Biochemist: What surface does this antibody Fv cover on its target, an anti-anti-sigma factor from Actinomycetes?

The target sequence is MASVSEPPSTPFEVHRDRVDPHTVHLVGELDLATRDLLAAALSEAARPGHDLVVDCSQLDFIDASGISVLVHAAGMLGEGRLRLTSLRPGPAELIDLLDLPATVPNLCRDGSTR

The starting design is VH: QVQLQQSDAELVKPGASVKISCKASGYTFTDYAIHWAKQKPEQGLEWIGYISLKYDSTKYNEKFKGKATLTADKSSSTAYMQLNSLTSEDSAVYFCKRTGGDHWGQGTTLTVSS VL: DIQMTQSPASLSVSVGETVTITCRASENIDFFLAWYQQKQGKSPQLLVYAATNLKDGVPSRFSGSGSGTQYSLKINSLQSEDFGSYYCQHLYRLPWTFGGGTRLEIK

Predicted structure:
């Protein structure tokens, strides 16, 4: 049996894209305990009038407290859009149940309807 | 446009089961979840749960686990709620509601009488 | 579960008066709150979503406000069609609980 080595774990990480400063990558679980990390990262990556891309391909979990950070960040963009990409089924289900694309017009997701 | 048509009022004996239907029209049935709520006279509303065929997901208020079973049939665009082991405490009006707006069924009155 | 304490339970007022109905959540719900109106024998109808946004077609005499754990629905200059029951509901996490309701009656 190989030895088990655990790096320092965080329940949530936000990574700025190496090329596009208006893209962030979410990893792990976004909830009340971790949402301040996202808020800080979005505040630094957001530019009024520019789209902000939030890659959710490694986002395992989100609750309403995490979603409120995304809604607030969308409000900072003015005419720019906050785009959620590659949502996994769990987070996508919550986004759909709350009907955010219909109620926050500049928040978009892949496969959204009008 | 969007309509949710519920089955007729039911009068049943304690210990029986009942299956209330909610037939949807005017939209793509599988795109939106159906919620169910209970309303007793003078006691307000209780959320029972929802079913989503889009995400193959059914969620219940813990209070109603074992009491209510939510199913849906996409070929008939109909959601169902079965209530088991009925007692007088189950006498209420039951509503279905779609996510993504304000779309309610007309309510189904259940009377459990010995 | 998040408890929603709605007050008052009932209120007798005259047409033209201004009414405030409140809901207190047992925890922060971050604006994930809806207000509904229900007429006798009818299904609930959405008035306000996300605490402050009026549903299309709702008269501007209705307004929602609040933050954190404290939320209010205000009805300015009541009309005869405003009498009925009102409910709040949080949508912060499952289960999505309702307040106990407010019956608004004509004086």
């Amino acid at each position: 049996m190989a030895s088990v080595s655990e790096p320092p774990s965080t329940p949530f990480e936000v990574h700025r894209d190496r090329v596009d400063p208006h893209t962030v990558h979410l990893v792990g679980e976004l909830d009340l305990a971790t949402r301040d990390l996202l808020a800080a990262a979005l505040s630094e990556a957001a530019r009024p009038g520019h789209d902000l891309v939030v890659d959710c391909s490694q986002l395992d979990f989100i609750d309403a407290s995490g979603i409120s950070v995304l809604v607030h960040a969308a409000g900072m963009l003015g005419e720019g859009r906050l785009r959620l990409t590659s949502l996994r089924p769990g987070p996508a289900e919550l986004i759909d149940l709350l009907d955010l694309p219909a109620t926050v017009p500049n928040l978009c997701r892949d496969g959204s309807t009008r | 446009q969007v309509q949710l048509q519920q089955s007729d009022a039911e009068l049943v004996k304690p210990g029986a089961s009942v299956k209330i239907s909610c037939k949807a029209s005017g939209y793509t049935f599988t795109d939106y979840a159906i919620h169910w709520a209970k309303q007793k006279p003078e006691q307000g509303l209780e959320w029972i749960g929802y079913i989503s065929l889009k995400y193959d997901s059914t969620k219940y208020n813990e209070k109603f686990k074992g009491k209510a079973t939510l199913t849906a049939d996409k070929s008939s665009s109909t959601a169902y709620m079965q209530l088991n082991s009925l007692t007088s405490e189950d006498s209420a009006v039951y509503f279905c509601k779609r996510t993504g707006g304000d779309h309610w069924g007309q309510g189904t009155t259940l009377t459990v009488s010995s | 579960d998040i408890q929603m304490t709605q007050s008052p339970a009932s209120l007798s007022v005259s047409v033209g008066e201004t009414v405030t109905i409140t809901c207190r959540a047992s925890e922060n719900i971050d604006f994930f709150l809806a207000w509904y109106q229900q007429k006798q024998g009818k299904s609930p109808q959405l008035l306000v979503y996300a605490a402050t946004n009026l549903k299309d077609g709702v008269p501007s005499r209705f307004s929602g406000s609040g933050s954190g754990t404290q939320y209010s629905l205000k009805i300015n200059s009541l009309q005869s069609e405003d009498f009925g029951s009102y409910y709040c509901q949080h949508l912060y996490r499952l289960p999505w609980t309702f307040g106990g309701g407010t019956r608004l009656e004509i004086k």

Structural biologist: A mostly helical one. The heavy chain covers target P89 to L97, including the acidic E93 and D96, while the light chain reaches target R35, A64 to S68, L98 and T103. Numbering runs sequentially along each chain. All structures and outcomes here are computed, not measured in an assay.

Biochemist: What is the expected outcome of heavy-chain Y50E with light-chain L91W?

Structural biologist: Probably greatly diminished binding. Heavy-chain Y50 hydrogen-bonds to target E93 and lies against E93 and L97, while light-chain L91 only grazes target A64 and L98. The variant has no reliable placement, so its contacts are unknown. Charge repulsion or crowding by tryptophan could be responsible.

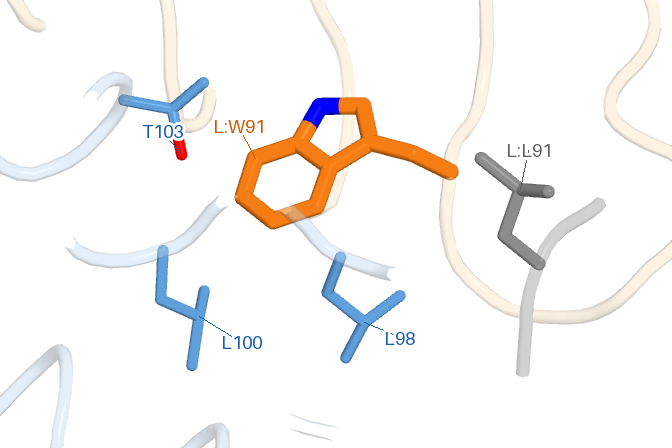
Light-chain L91W near target L98, L100 and T103, with the old side chain gray, the new one orange and target residues blue. Throughout, dashed lines are the polar contacts of just the one model drawn; the text counts only contacts that most of the models share.

Biochemist: Is binding preserved, improved or reduced by heavy-chain Y50D alone?

Structural biologist: Sharply reduced, in the prediction. The binding mode becomes uncertain, and here one substitution suffices. I infer that a short acid cannot replace the ring against target L97 and is unwelcome beside E93.

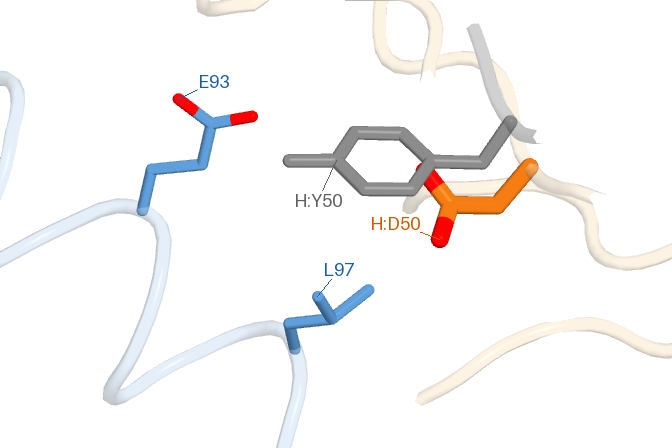
Heavy-chain Y50D with target E93 and L97.

Biochemist: What would you expect from heavy-chain Y55F with light-chain Y92N?

Structural biologist: Much weaker binding, likely. Heavy-chain Y55 rests against target P89, A92, E93 and D96, and hydrogen-bonds to D96, R109 and the A92 backbone. Phenylalanine lacks the hydroxyl, while asparagine removes the light-chain ring covering target A64 and S65. Without a dependable complex, I can't separate those losses.

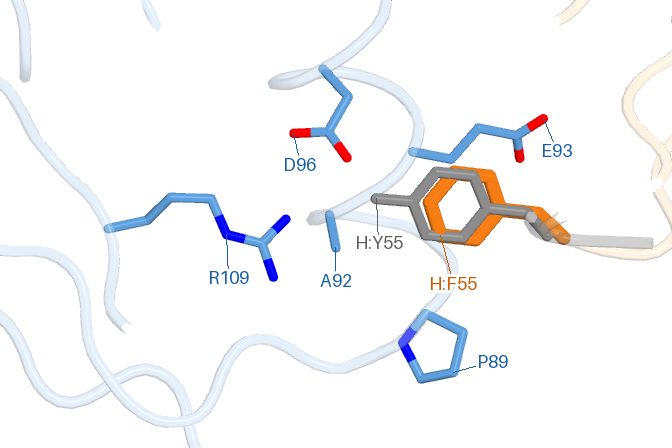
Heavy-chain Y55F with target P89, A92, E93, D96 and R109.

Biochemist: What is the expected result of heavy-chain Y55A with light-chain L91Y?

Structural biologist: Probably a large loss of binding, with no settled placement. Alanine removes both ring and hydroxyl from the site between target P89 and D96. That is a plausible cause, though the bulkier light-chain residue may also interfere.

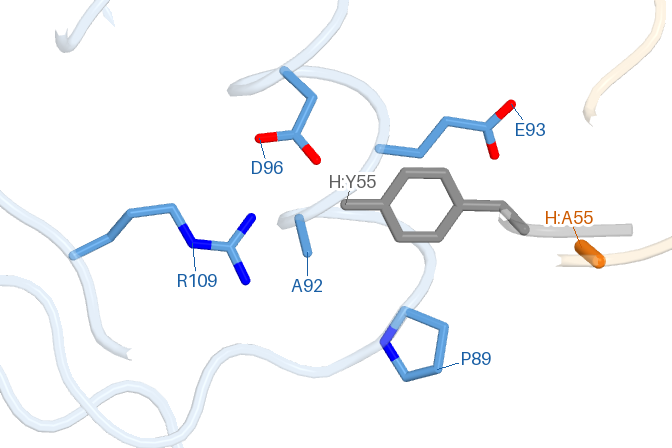
Heavy-chain Y55A, overlaid on the earlier design's pose, with target P89, A92, E93, D96 and R109.

Biochemist: How does binding respond to heavy-chain K54I with light-chain Y49F/Y92F?

Structural biologist: It is predicted to fall steeply. Heavy-chain K54 forms a salt bridge with target D96, despite the like charge of target R109 nearby, and isoleucine cannot do that. The light-chain tyrosines, Y49 against target T103 and Y92 against A64 and S65, each lose a hydroxyl. The new contacts are unresolved, so no single substitution takes the blame.

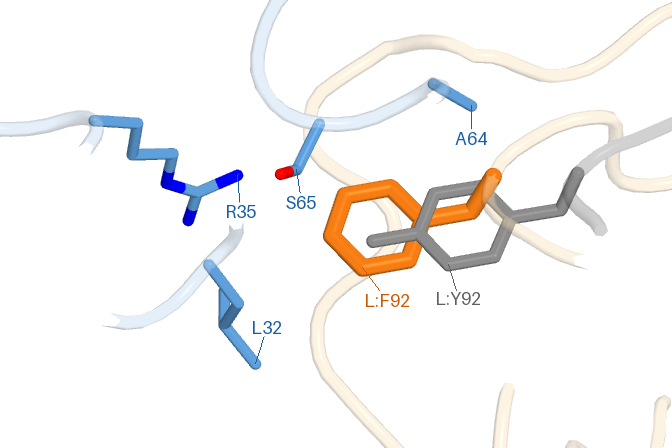
Light-chain Y92F with target L32, R35, A64 and S65.

Biochemist: What would you expect with heavy-chain S57V/G100S and light-chain F32M?

Structural biologist: Expect far weaker binding. Valine cannot keep the hydrogen bond from heavy-chain S57 to target E93, and serine adds bulk where heavy-chain G100 brushes target D99. Methionine replaces a ring nestled among target A64, I67, S68 and L98. Any of these could matter, and the variant's position is too uncertain to tell.

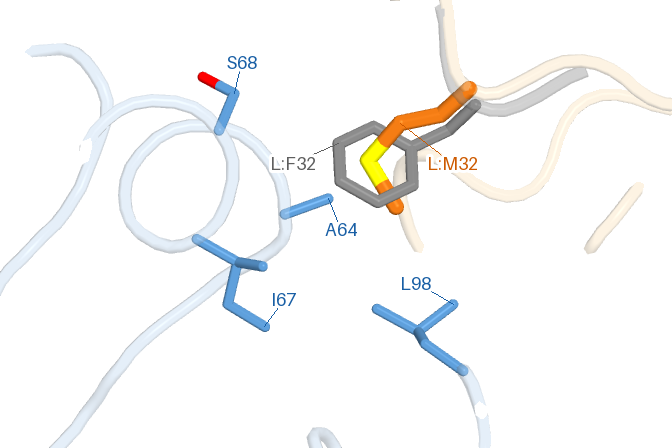
Light-chain F32M, overlaid on the earlier design's pose, with target A64, I67, S68 and L98.

Biochemist: What is the expected outcome of light-chain Y92Q by itself?

Structural biologist: Probably severely diminished binding, again without a trustworthy placement. The tyrosine covers target A64 and S65 with no identified hydrogen bond. That suggests these small residues suit a broad, flat ring better than a flexible polar side chain.

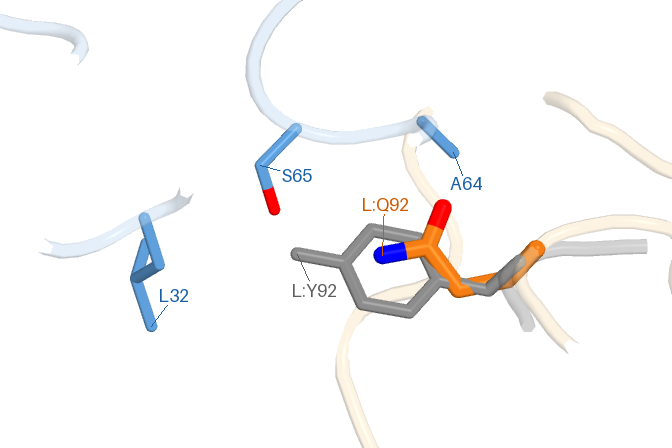
Light-chain Y92Q with target L32, A64 and S65.

Biochemist: Is binding preserved, improved or reduced with heavy-chain Y32K and light-chain K55E?

Structural biologist: Improved, as modelled. Neither original residue touches the target consistently, but heavy-chain K32 forms a salt bridge with D99 in a target loop. Light-chain E55 still makes no stable contact. The bridge is the visible explanation, although the light-chain charge reversal could help indirectly. Both carry forward in the best design so far.

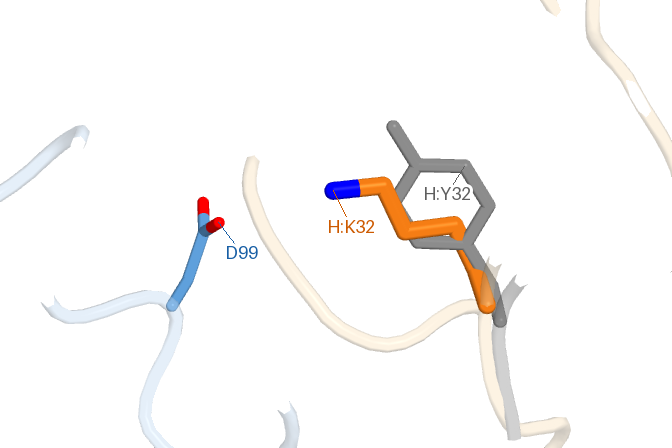
Heavy-chain Y32K with target D99.

Biochemist: What would you expect on adding heavy-chain T58I?

Structural biologist: Expect roughly unchanged binding. Neither threonine nor isoleucine engages the target consistently, which fits the lack of effect. The best design so far keeps threonine.

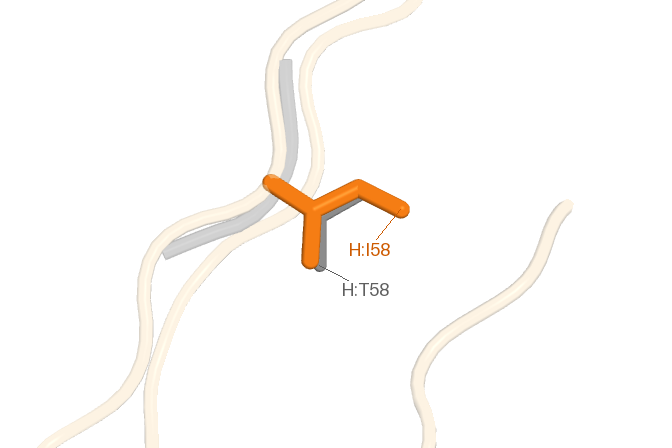
Heavy-chain T58I, with no target residue close enough to be drawn.

Biochemist: What is the expected effect of light-chain D30V/F32Y?

Structural biologist: Probably diminished binding. Light-chain D30 makes a salt bridge with target R35 and a hydrogen bond to S68. Valine still touches S68 but loses both polar interactions. Tyrosine keeps the phenylalanine's contact with target L98 but loses A64 and I67, perhaps because its hydroxyl fits that nonpolar patch poorly. Either change could account for the decline.

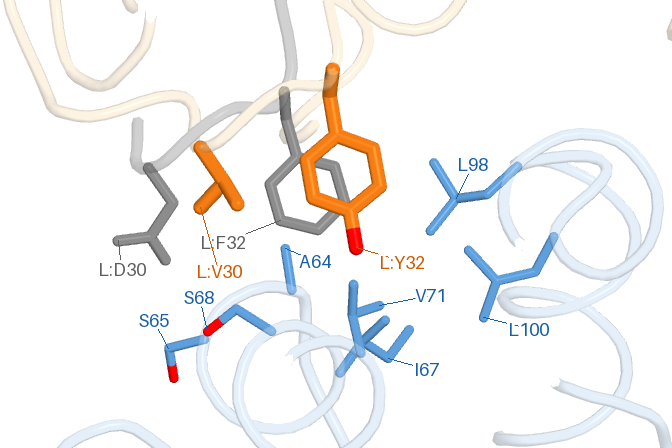
Light-chain D30V/F32Y with target A64, S65, I67, S68, V71, L98 and L100.

Biochemist: Is binding preserved, improved or reduced following heavy-chain Y50L/S52D?

Structural biologist: Greatly reduced, by prediction. Leucine cannot supply the tyrosine's hydrogen bond to target E93, and aspartate puts negative charge where serine just reaches that same glutamate. Both seem unfavorable, but there is no credible complex to inspect.

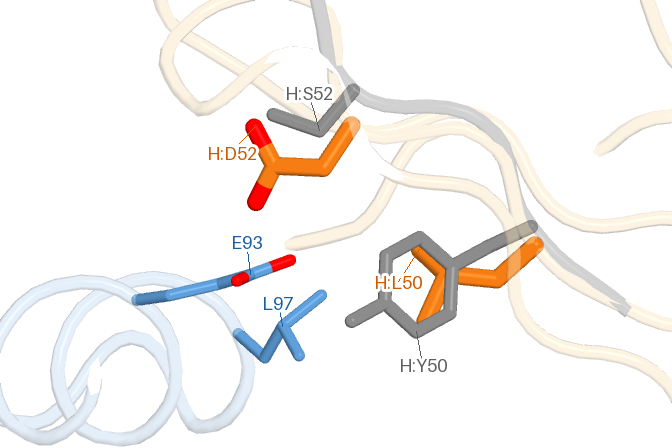
Heavy-chain Y50L/S52D, overlaid on the earlier design's pose, with target E93 and L97.

Biochemist: What would you expect from light-chain Y49F alone?

Structural biologist: Stronger binding, probably. This framework residue lies against target T103 with or without its hydroxyl, so the contacts don't explain the gain. Perhaps a hydroxyl lacking a target partner is costly to bury. The result also suggests that the earlier variant containing it suffered from its other substitutions. Light-chain F49 joins the best design so far.

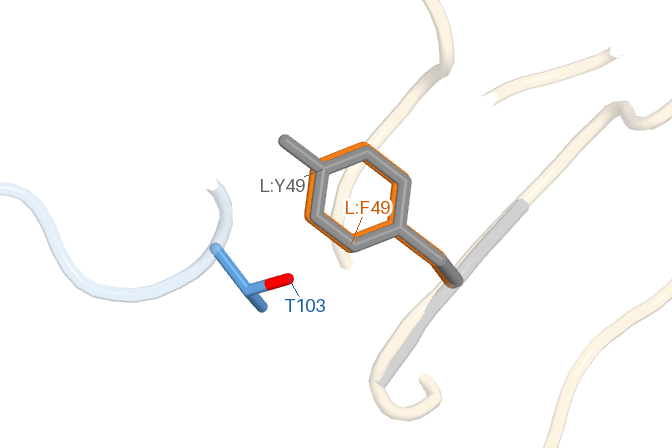
Light-chain Y49F with target T103.

Biochemist: What is the expected outcome of heavy-chain Y55F with light-chain F49I/Y92T?

Structural biologist: Probably much diminished binding. Heavy-chain F55 keeps the ring contacts but loses the hydrogen bonds to target A92, D96 and R109. Light-chain I49 hardly reaches target T103, and light-chain T92 keeps target A64 but not S65. Heavy-chain H35 also loses target L97, and light-chain W96 loses target L98. A new hydrogen bond from light-chain N53 to the target's T103 backbone apparently cannot compensate.

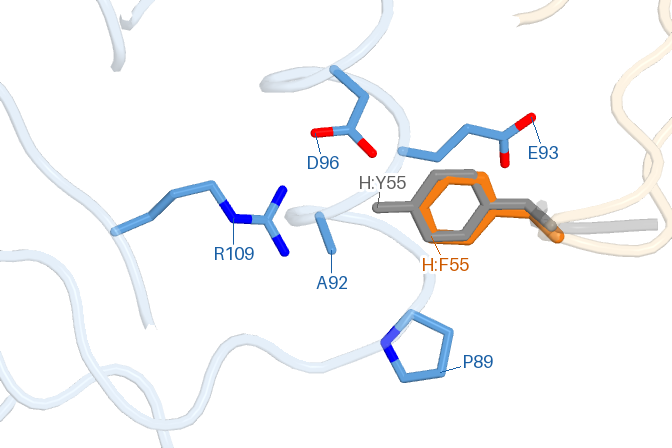
Heavy-chain Y55F with target P89, A92, E93, D96 and R109.

Biochemist: Does light-chain Y92M preserve, improve or reduce binding?

Structural biologist: It reduces predicted binding. Methionine still covers target A64 and S65, so local contacts don't explain it, but heavy-chain H35 loses contact with target L97. The rigid tyrosine may help seat the whole Fv, which would also fit the glutamine result.

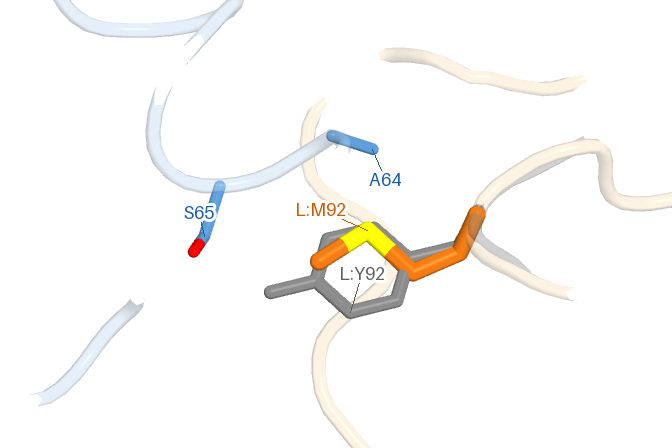
Light-chain Y92M with target A64 and S65.

Biochemist: What would you expect from heavy-chain T99S?

Structural biologist: Weaker binding, likely. Threonine sits against target L97, whereas serine, lacking the methyl group, only skims it. Heavy-chain H35 also loses that leucine, and the bridge from heavy-chain K32 to target D99 disappears, although heavy-chain Y50 gains contact with target E93. The methyl seems to support the fit beyond its own contact.

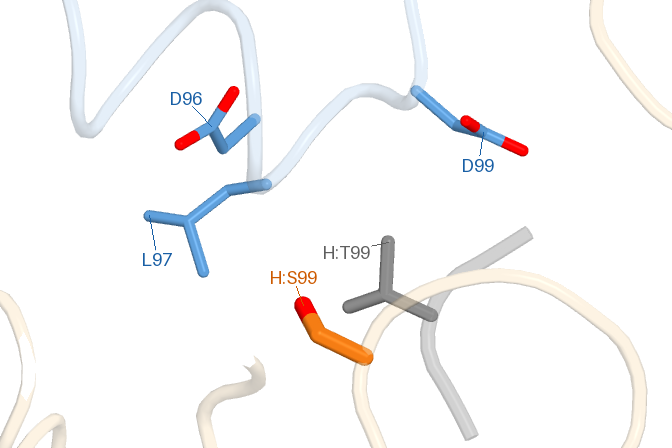
Heavy-chain T99S with target D96, L97 and D99.

Biochemist: What is the expected result of heavy-chain Y50N/S57R/G101S?

Structural biologist: Probably diminished binding. Heavy-chain R57 replaces serine's hydrogen bond to target E93 with a salt bridge. Heavy-chain K59 also bridges to that glutamate, and heavy-chain S52 now rests against it. But heavy-chain N50 loses tyrosine's hydrogen bond and only grazes target E93 and L97. Heavy-chain H35 loses target L97, and heavy-chain Y55 its bond to the target's A92 backbone. Heavy-chain S101, like the glycine, scarcely meets target D99. Extra charge pairing apparently doesn't make up for the poorer fit.

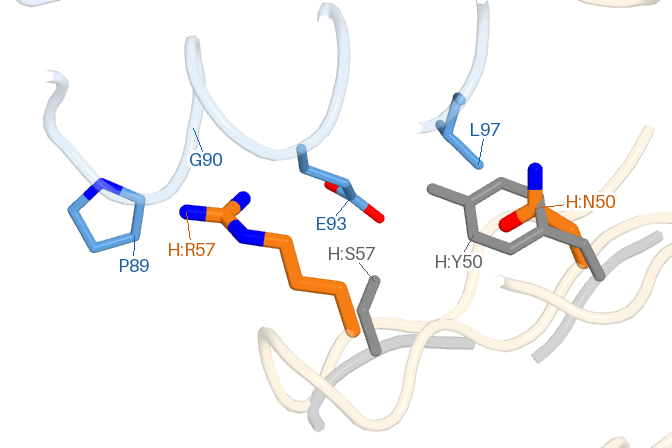
Heavy-chain Y50N/S57R with target P89, G90, E93 and L97.

Biochemist: Is binding preserved, improved or reduced by heavy-chain T58I with light-chain D30E/A50L?

Structural biologist: Improved, in the prediction. Light-chain E30 retains the aspartate's salt bridge to target R35 and hydrogen bond to S68. Light-chain L50 reaches target T103, where alanine has no lasting contact. Light-chain F32 also gains target S68, and light-chain L91 settles against target L98. Heavy-chain I58 still doesn't engage the target and is about neutral alone, so the light-chain pair probably drives the gain, though I can't divide the credit. All three carry forward.

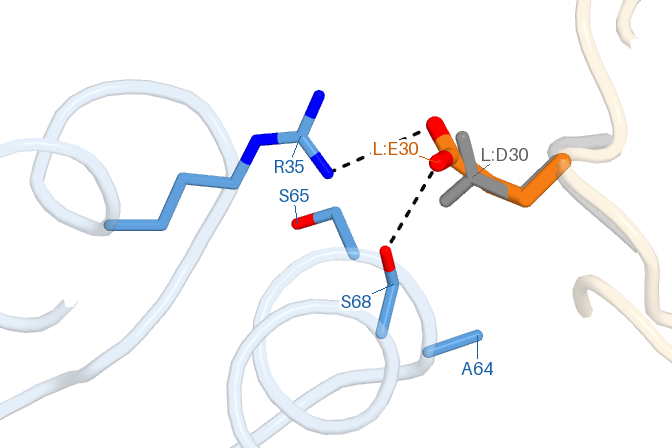
Light-chain D30E with target R35, A64, S65 and S68.

Biochemist: Which design is best overall?

Structural biologist: That last variant, with heavy-chain Y32K/T58I and light-chain D30E/Y49F/A50L/K55E. Its interface is confidently modelled, and its predicted binding is far better than the starting design's.

Its sequence is VH: QVQLQQSDAELVKPGASVKISCKASGYTFTDKAIHWAKQKPEQGLEWIGYISLKYDSIKYNEKFKGKATLTADKSSSTAYMQLNSLTSEDSAVYFCKRTGGDHWGQGTTLTVSS VL: DIQMTQSPASLSVSVGETVTITCRASENIEFFLAWYQQKQGKSPQLLVFLATNLEDGVPSRFSGSGSGTQYSLKINSLQSEDFGSYYCQHLYRLPWTFGGGTRLEIK

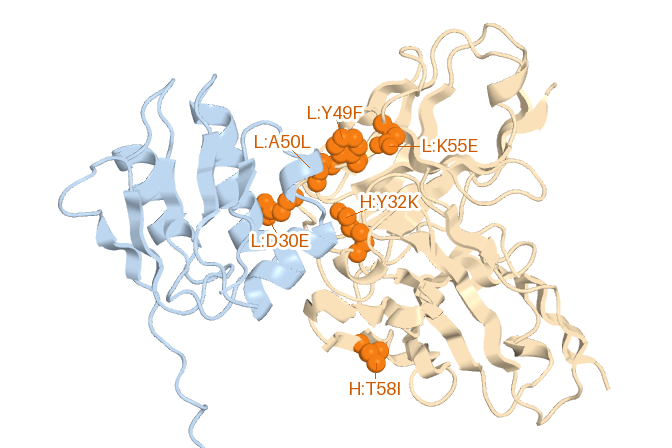
The whole final complex, with the target pale blue, the binder pale orange and side chains that differ from the start as orange spheres.

Biochemist: So what does this target want from a binder?

Structural biologist: The predictions favor close nonpolar cover of target L97 and L98, with complementary polar groups around it. On the heavy chain, that means Y50 and Y55, which combine rings with hydrogen bonds to target E93 and D96 respectively, and T99 with its methyl against target L97. The favored design also has heavy-chain S57 bonding to target E93, and lysines at heavy-chain 32 and 54 facing target D99 and D96.

On the light chain, the predictions favor an acid at 30 for target R35 and S68, phenylalanine at 32 for the patch around target I67 and L98, tyrosine at 92 over target A64 and S65, and nonpolar F49 and L50 beside target T103. Light-chain L91 and W96 complete the cover of the target leucines.

They argue against acids near target E93, trimming heavy-chain T99, and replacing heavy-chain Y50 or light-chain Y92. Every variant that alters heavy-chain Y55 also fares far worse, though always alongside other substitutions.